Design review of a minibinder against a Myxococcia DUF1145 domain-containing protein

A lone arginine stands at one end of a largely helical site otherwise rich in aliphatic and aromatic side chains. The target is a DUF1145 domain-containing protein from Myxococcia, possibly just one domain of it. The binder is a 77-residue minibinder with two helices joined by a loop.

Target sequence: MQKQSVWIIWIGSLAAMLLGSGWIETVGRWAFGLTLVAHIVEFIIYRSLFQRAGGSMGHHFVQTLIYGLFHWTPIKERLEAEEVS

Starting binder: SVEELEEELADVEAGEGILEGIIDILESQLEGVKDSNPDAAFLLTIDIENHESILDAVKDHKEEVKEALEAAEEASN

This is the structural model for those sequences.
Amino acid sequence: MQKQSVWIIWIGSLAAMLLGSGWIETVGRWAFGLTLVAHIVEFIIYRSLFQRAGGSMGHHFVQTLIYGLFHWTPIKERLEAEEVS
Amino acid sequence: SVEELEEELADVEAGEGILEGIIDILESQLEGVKDSNPDAAFLLTIDIENHESILDAVKDHKEEVKEALEAAEEASN
């Protein structure tokens, strides 16, 4: 999965919702809302990872809200590398 | 602690269920537009793939939390 696909989802769903009609508008509303919910769920699930990583929990929230798994995956990999070494 | 890991496992399991429900909704919408609206179908396909990636990662995390919980239970008993 490419990081840019997240922006296709955000921009595509927003455009469909604001500029589309009928089924296109409906698809846009669900895609936008469900992506938002999924990324909030990710933040909740990975909050202990973010606490271990340091930095602001607000920063982690915003980054996870926008980028989802693309934010926390490098953090997890970095922490795992530190534990092995 | 065991209590903290039990809470984390409950949160992860709830999140897993929510993500499965999200994917089911998106797949139903894709089926509804697949043959008649290729732009909506494309958007939904990308969105489903993204949510499946999130769900896969959450399932891996669930197993990690279960393993940590089992280890913590052994240490406390």

All structures and outcomes here are computed, and none is confirmed by experiment. Every mutation is in the binder, and each mutant is made from and compared with the baseline, the best design up to that point.

Mutant 1. Changing leucine 43 to phenylalanine, glutamate 49 to isoleucine, asparagine 50 to tyrosine and isoleucine 54 to tyrosine is predicted to make the binder far inferior to the baseline. Originally, Leu43 rests on target Gly12, Asn50 on target Ile9, and Ile54 on target Glu42 and Leu69. No reliable pose emerges, perhaps because three new rings crowd one face of helix 2.

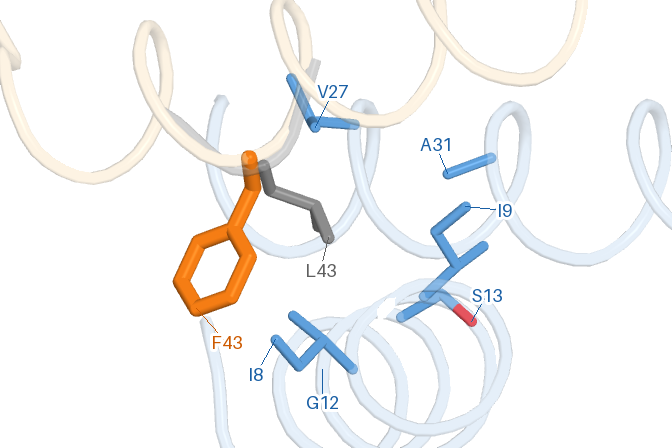
Leucine 43 to phenylalanine, overlaid on the earlier pose near target Ile9 and Gly12, with the old side chain gray, the new orange and target residues blue. In every panel, a dashed line is a polar contact in that particular model; the text counts only contacts that most of the models share.

Mutant 2. Judged against the baseline, leucine 19 to phenylalanine, leucine 44 to valine, valine 58 to alanine and glutamate 64 to tyrosine confer diminished predicted binding. The first three originally meet target Ala38, Val27 and Ile45 respectively, while Glu64 pairs with target Lys76. The new placement is uncertain, and either altered packing or the lost charge could be responsible.

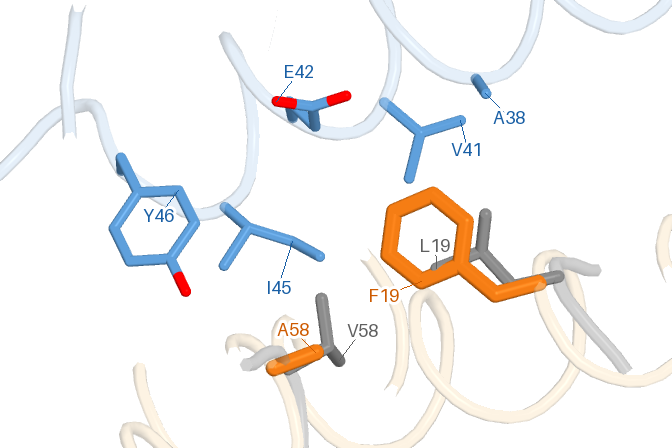
Leucine 19 to phenylalanine and valine 58 to alanine, near target Ala38 and Ile45.

Mutant 3. Benchmarked against the baseline, asparagine 50 to phenylalanine ranks lower for computed binding. The small amide lies against target Ile9, whereas the mutant has no dependable pose. A rigid ring may be too bulky here, despite the hydrophobic neighbor.

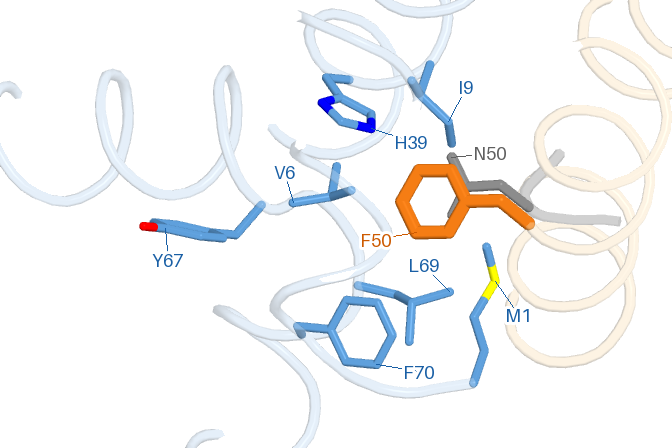
Asparagine 50 to phenylalanine, near target Met1, Ile9 and Leu69.

Mutant 4. With leucine 5 to isoleucine, asparagine 37 to aspartate, isoleucine 46 to valine and aspartate 47 to asparagine, expected affinity is far lower than the baseline's. Ile46 and Asp47 originally touch target Ile9, and Asp47 hydrogen-bonds to target Thr35. An amide might weaken that bond, but four mutations and an unresolved pose leave the cause open.

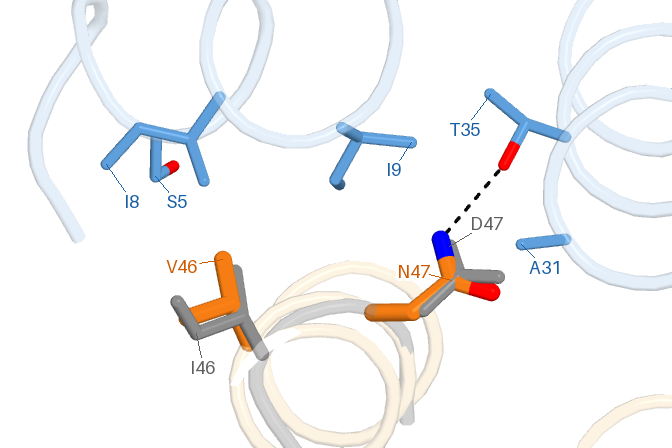
Aspartate 47 to asparagine and isoleucine 46 to valine, near target Ile9 and Thr35.

Mutant 5. Glutamate 8 to tyrosine, aspartate 11 to glycine, valine 12 to phenylalanine and alanine 40 to phenylalanine make modelled binding far inferior. Glycine cannot keep Asp11's salt bridge to target Arg47, and a large ring replaces the methyl group lying on target Val27. Either could explain why no convincing complex forms.

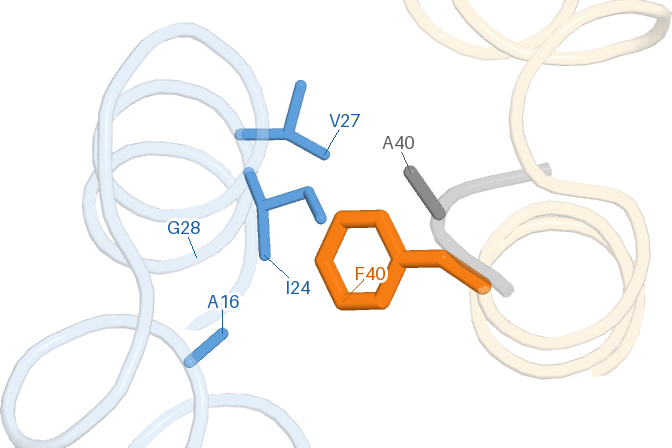
Alanine 40 to phenylalanine, near target Ile24 and Val27.

Mutant 6. Leucine 26 to valine with isoleucine 54 to lysine confers essentially no change in predicted binding. Val26 only grazes target Leu34, where leucine sits firmly. Lys54 retains the contacts with target Glu42 and Leu69, plausibly through its methylene groups. Gains and losses elsewhere may cancel, and the starting design remains the baseline.

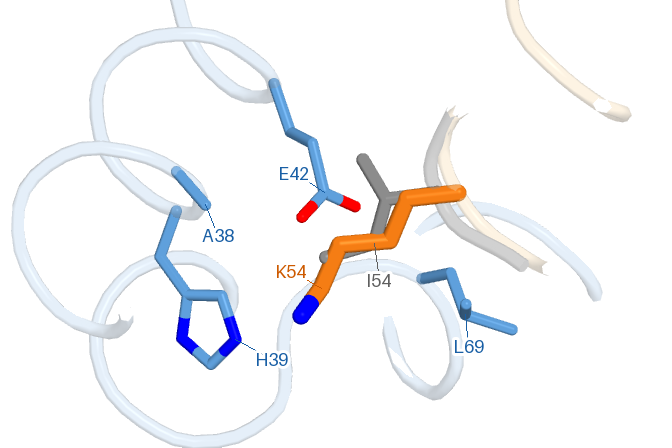
Isoleucine 54 to lysine, near target Glu42 and Leu69.

Mutant 7. Alanine 40 to proline ranks far below the baseline for computed binding. Alanine sits against target Val27, while the proline mutant cannot be placed reliably. Proline lacks a backbone amide hydrogen and restricts the chain, so it may distort this early part of helix 2.

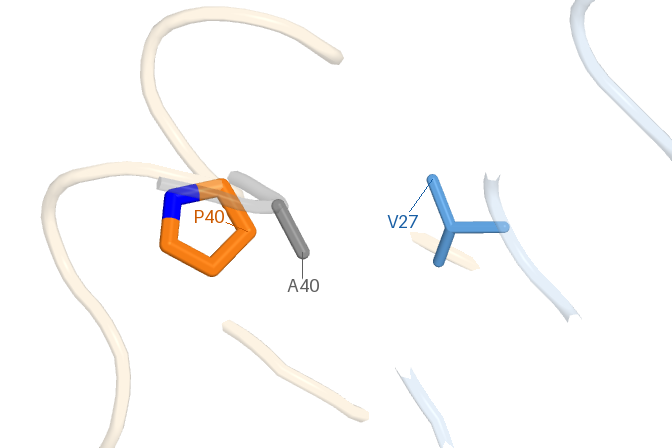
Alanine 40 to proline, overlaid on the earlier pose beside target Val27.

Mutant 8. With asparagine 50 to isoleucine and histidine 61 to phenylalanine, expected affinity is about the same. The pose differs, however: position 50 moves from target Ile9 to Leu34, and position 61 from target Tyr46 to Trp23. The tie therefore says little about the original contacts, and neither mutation is kept.

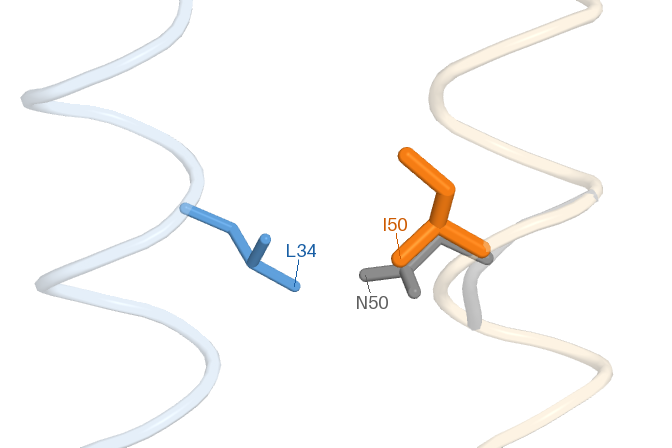
Asparagine 50 to isoleucine beside target Leu34, with the old binder overlaid on the new pose.

Mutant 9. Leucine 26 to phenylalanine is predicted to make the binder far inferior. Leucine nestles against target Leu34, and its replacement leaves no trustworthy pose. A flat ring probably fits this spot less readily than a branched aliphatic chain.

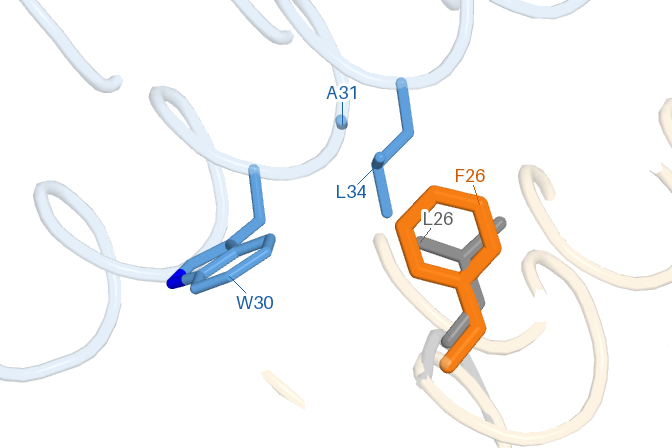
Leucine 26 to phenylalanine, near target Trp30, Ala31 and Leu34.

Mutant 10. Judged against the baseline, isoleucine 46 to valine and isoleucine 54 to valine confer greatly improved predicted binding. Val46 keeps target Ile9 and adds Ser5, while Val54 keeps target Glu42 and Leu69 and adds Trp72. Binder Asn50 gains a hydrogen bond to target Ser5, although Glu64 loses its salt bridge to target Lys76. Trimming a carbon from each side chain may let helix 2 seat better. Their separate contributions are unknown, and both valines enter the baseline.

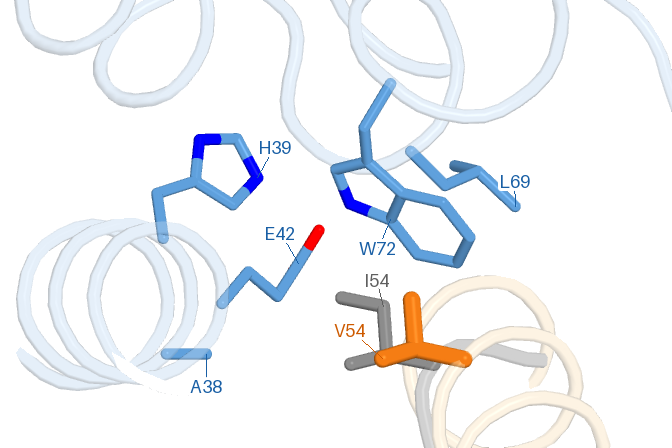
Isoleucine 54 to valine, near target Glu42, Leu69 and Trp72.

Mutant 11. Aspartate 11 to tryptophan, glycine 15 to phenylalanine, valine 54 to methionine and histidine 61 to valine together rank far lower for computed binding. They remove the charge paired with target Arg47, add bulk near target Val41, and replace partners of target Trp72 and Tyr46. With no settled pose, no single cause stands out.

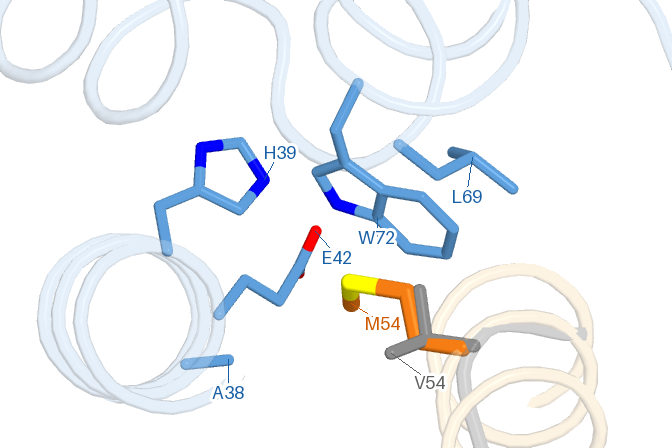
Valine 54 to methionine, overlaid on the earlier pose near target Glu42, Leu69 and Trp72.

Mutant 12. With glutamate 8 to asparagine and glycine 15 to leucine, expected affinity is far lower. In the baseline, Glu8 hydrogen-bonds to target Ser48 and Gly15 skims target Val41 and Ile45. The mutant's placement is unclear: leucine may lack room, or the shorter asparagine may miss the bond.

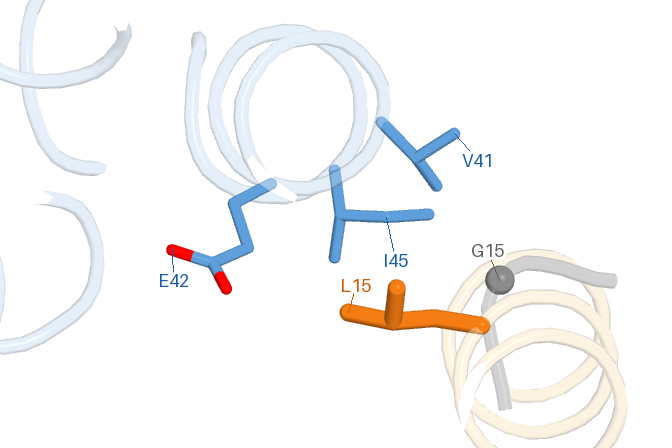
Glycine 15 to leucine, near target Val41 and Ile45.

Mutant 13. Leucine 43 to alanine makes modelled binding far inferior to the baseline's. Leucine covers target Ile9, Gly12 and Ser13, and without it no clear pose remains. The small glycine and serine likely leave a hollow that a methyl group cannot fill.

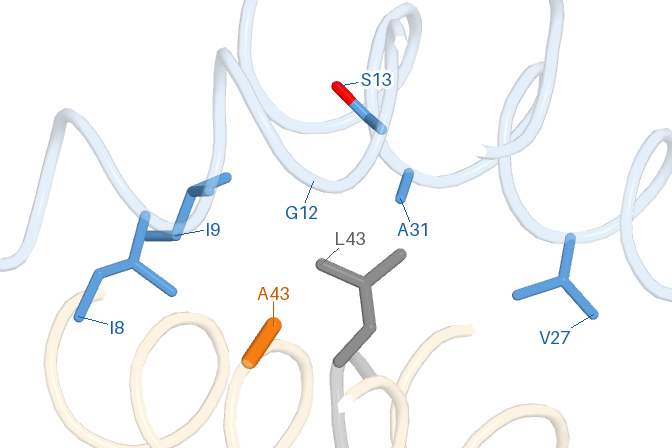
Leucine 43 to alanine, near target Ile9, Gly12 and Ser13.

Mutant 14. Leucine 26 to tryptophan with valine 58 to tyrosine confers sharply diminished predicted binding. Rings replace the aliphatic groups lying on target Leu34 and on target Ile45 and Tyr46, and the complex is unresolved. Crowding at position 26 would agree with mutant 9, though tyrosine may also contribute.

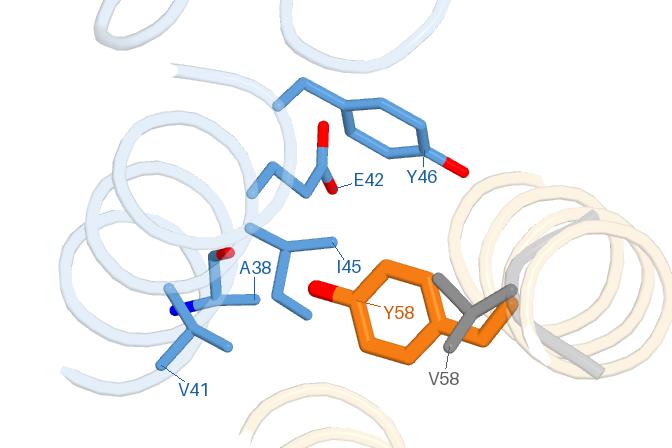
Valine 58 to tyrosine, near target Ile45 and Tyr46.

Mutant 15. Benchmarked against the baseline, aspartate 11 to methionine, valine 12 to alanine, leucine 26 to phenylalanine and glutamine 29 to isoleucine rank lower for computed binding. Met11 trades the salt bridge to target Arg47 for contact with target Ile44, and Ile29 stays on target Trp30. Phe26 meets target Ala31 as well as Leu34, so the ring can be accommodated in this setting, although the combination still loses.

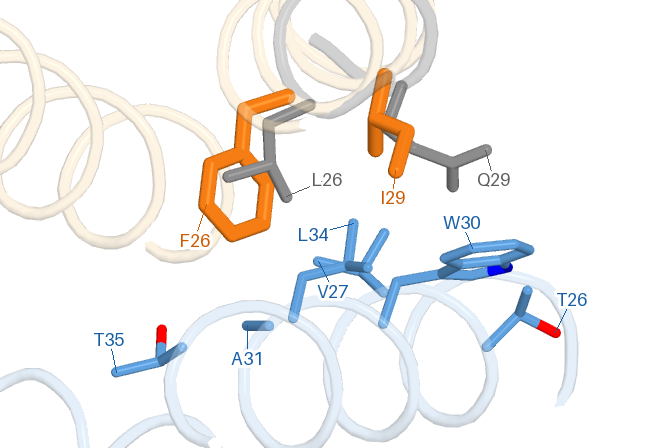
Leucine 26 to phenylalanine and glutamine 29 to isoleucine, near target Trp30, Ala31 and Leu34.

Mutant 16. With histidine 61 to lysine, expected affinity is higher than the baseline's. Histidine leans on target Tyr46, whereas lysine spans target Ile45 and Tyr46. Its long, flexible chain seems to cover this patch better, even though binder Val58 loses contact with the tyrosine. Lys61 is carried forward.

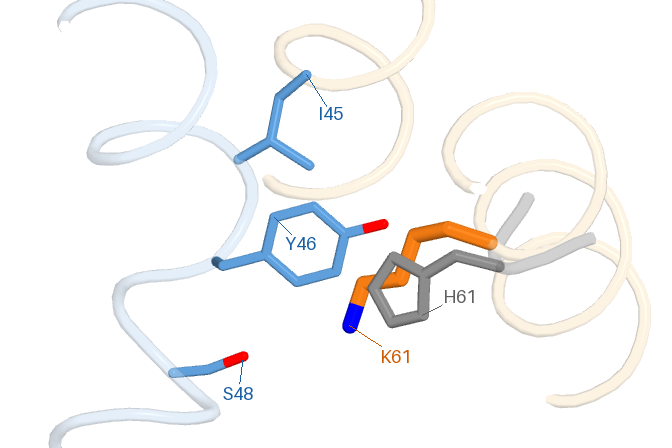
Histidine 61 to lysine, near target Ile45 and Tyr46.

Mutant 17. Glutamate 7 to threonine leaves modelled binding on par with the baseline. Glutamate has no persistent target partner, and threonine merely brushes target Arg47. The position appears peripheral, and the mutation is not kept.

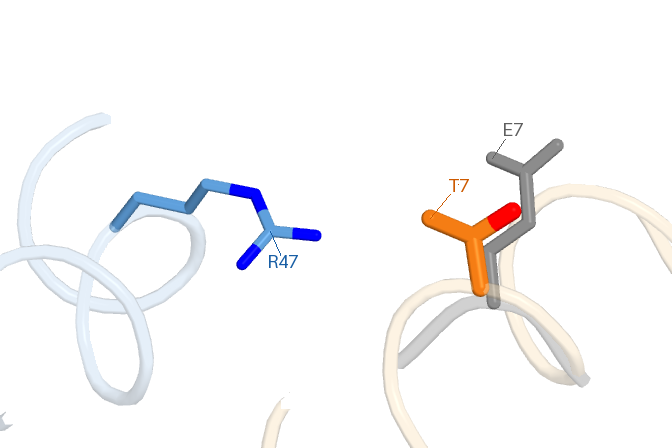
Glutamate 7 to threonine, beside target Arg47.

Mutant 18. Aspartate 11 to serine, glutamine 29 to leucine, glycine 32 to glutamine and asparagine 50 to proline confer improved predicted binding. Ser11 holds target Arg47 by a hydrogen bond in place of the salt bridge. Leu29 offers target Trp30 a more hydrophobic partner, and Gln32 reaches target Trp23, where glycine makes no steady contact. Pro50 keeps target Met1 but gives up target Ile9 and the hydrogen bond to target Ser5. The helix 1 gains may offset a proline that would usually strain a helix, but no mutation is isolated. All four enter the baseline.

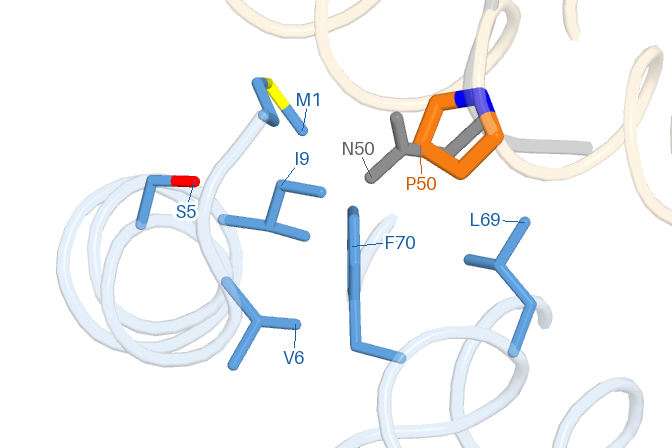
Asparagine 50 to proline, near target Met1, Ser5 and Ile9.

Mutant 19. Glutamate 8 to lysine with alanine 57 to threonine ranks far lower for computed binding. In the baseline, Glu8 lightly touches target Ser48 and Ala57 lies against target Trp72. The mutant lacks a credible pose, perhaps because threonine crowds the indole or lysine repels nearby target Arg47.

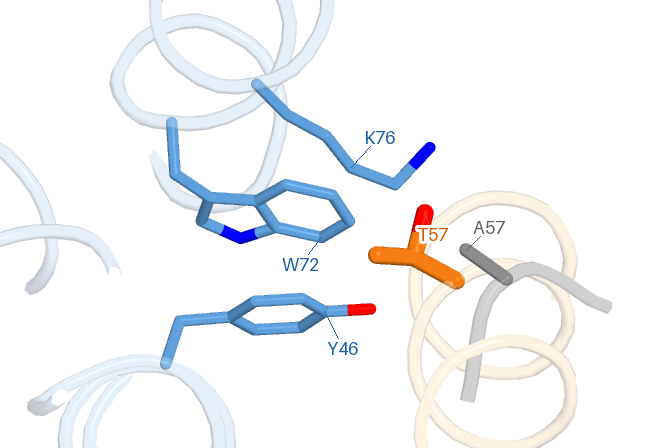
Alanine 57 to threonine, overlaid on the earlier pose near target Tyr46 and Trp72.

The best design is mutant 18, which also carries the mutations of mutants 10 and 16. Its interface is confidently modelled, and its predicted binding is far better than the starting design's.

Final binder: SVEELEEELASVEAGEGILEGIIDILESLLEQVKDSNPDAAFLLTVDIEPHESVLDAVKDKKEEVKEALEAAEEASN

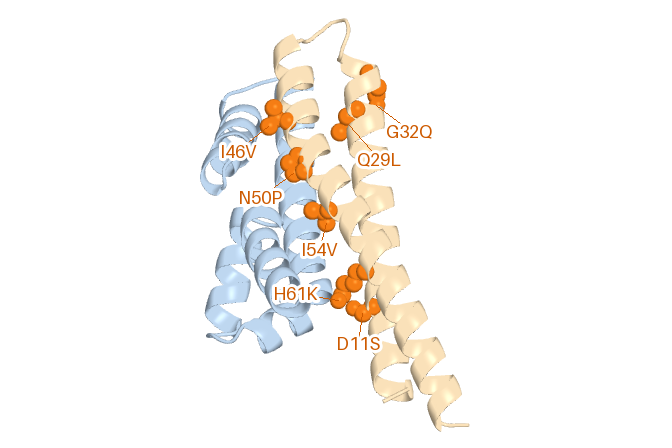
The whole final complex, with the target pale blue, the binder pale orange and side chains that differ from the start as orange spheres.

The predictions favor a mostly aliphatic face across both helices. On helix 1, Ile18, Leu19, Ile22, Ile25, Leu26 and Leu29 follow the target ridge from Trp30 to Val41, while Gln32 and Val33 meet target Trp23. On helix 2, single mutations support leucine over alanine at 43, alanine over proline at 40, and lysine over histidine at 61. Compact valines at 46 and 54 are favored as a pair, with Ala57 and Val58 continuing the packing. Polar partners persist at binder 11 for target Arg47, where charge appears dispensable, and at binder 47 for target Thr35.

The predictions disfavor aromatic rings at binder 26 and 50 and, less certainly because only combinations test them, larger side chains at 15, 40 and 57. Proline depends on context, being costly at 40 yet tolerated at 50 alongside other mutations. Overall, this target appears to reward close fit more than added hydrophobic bulk.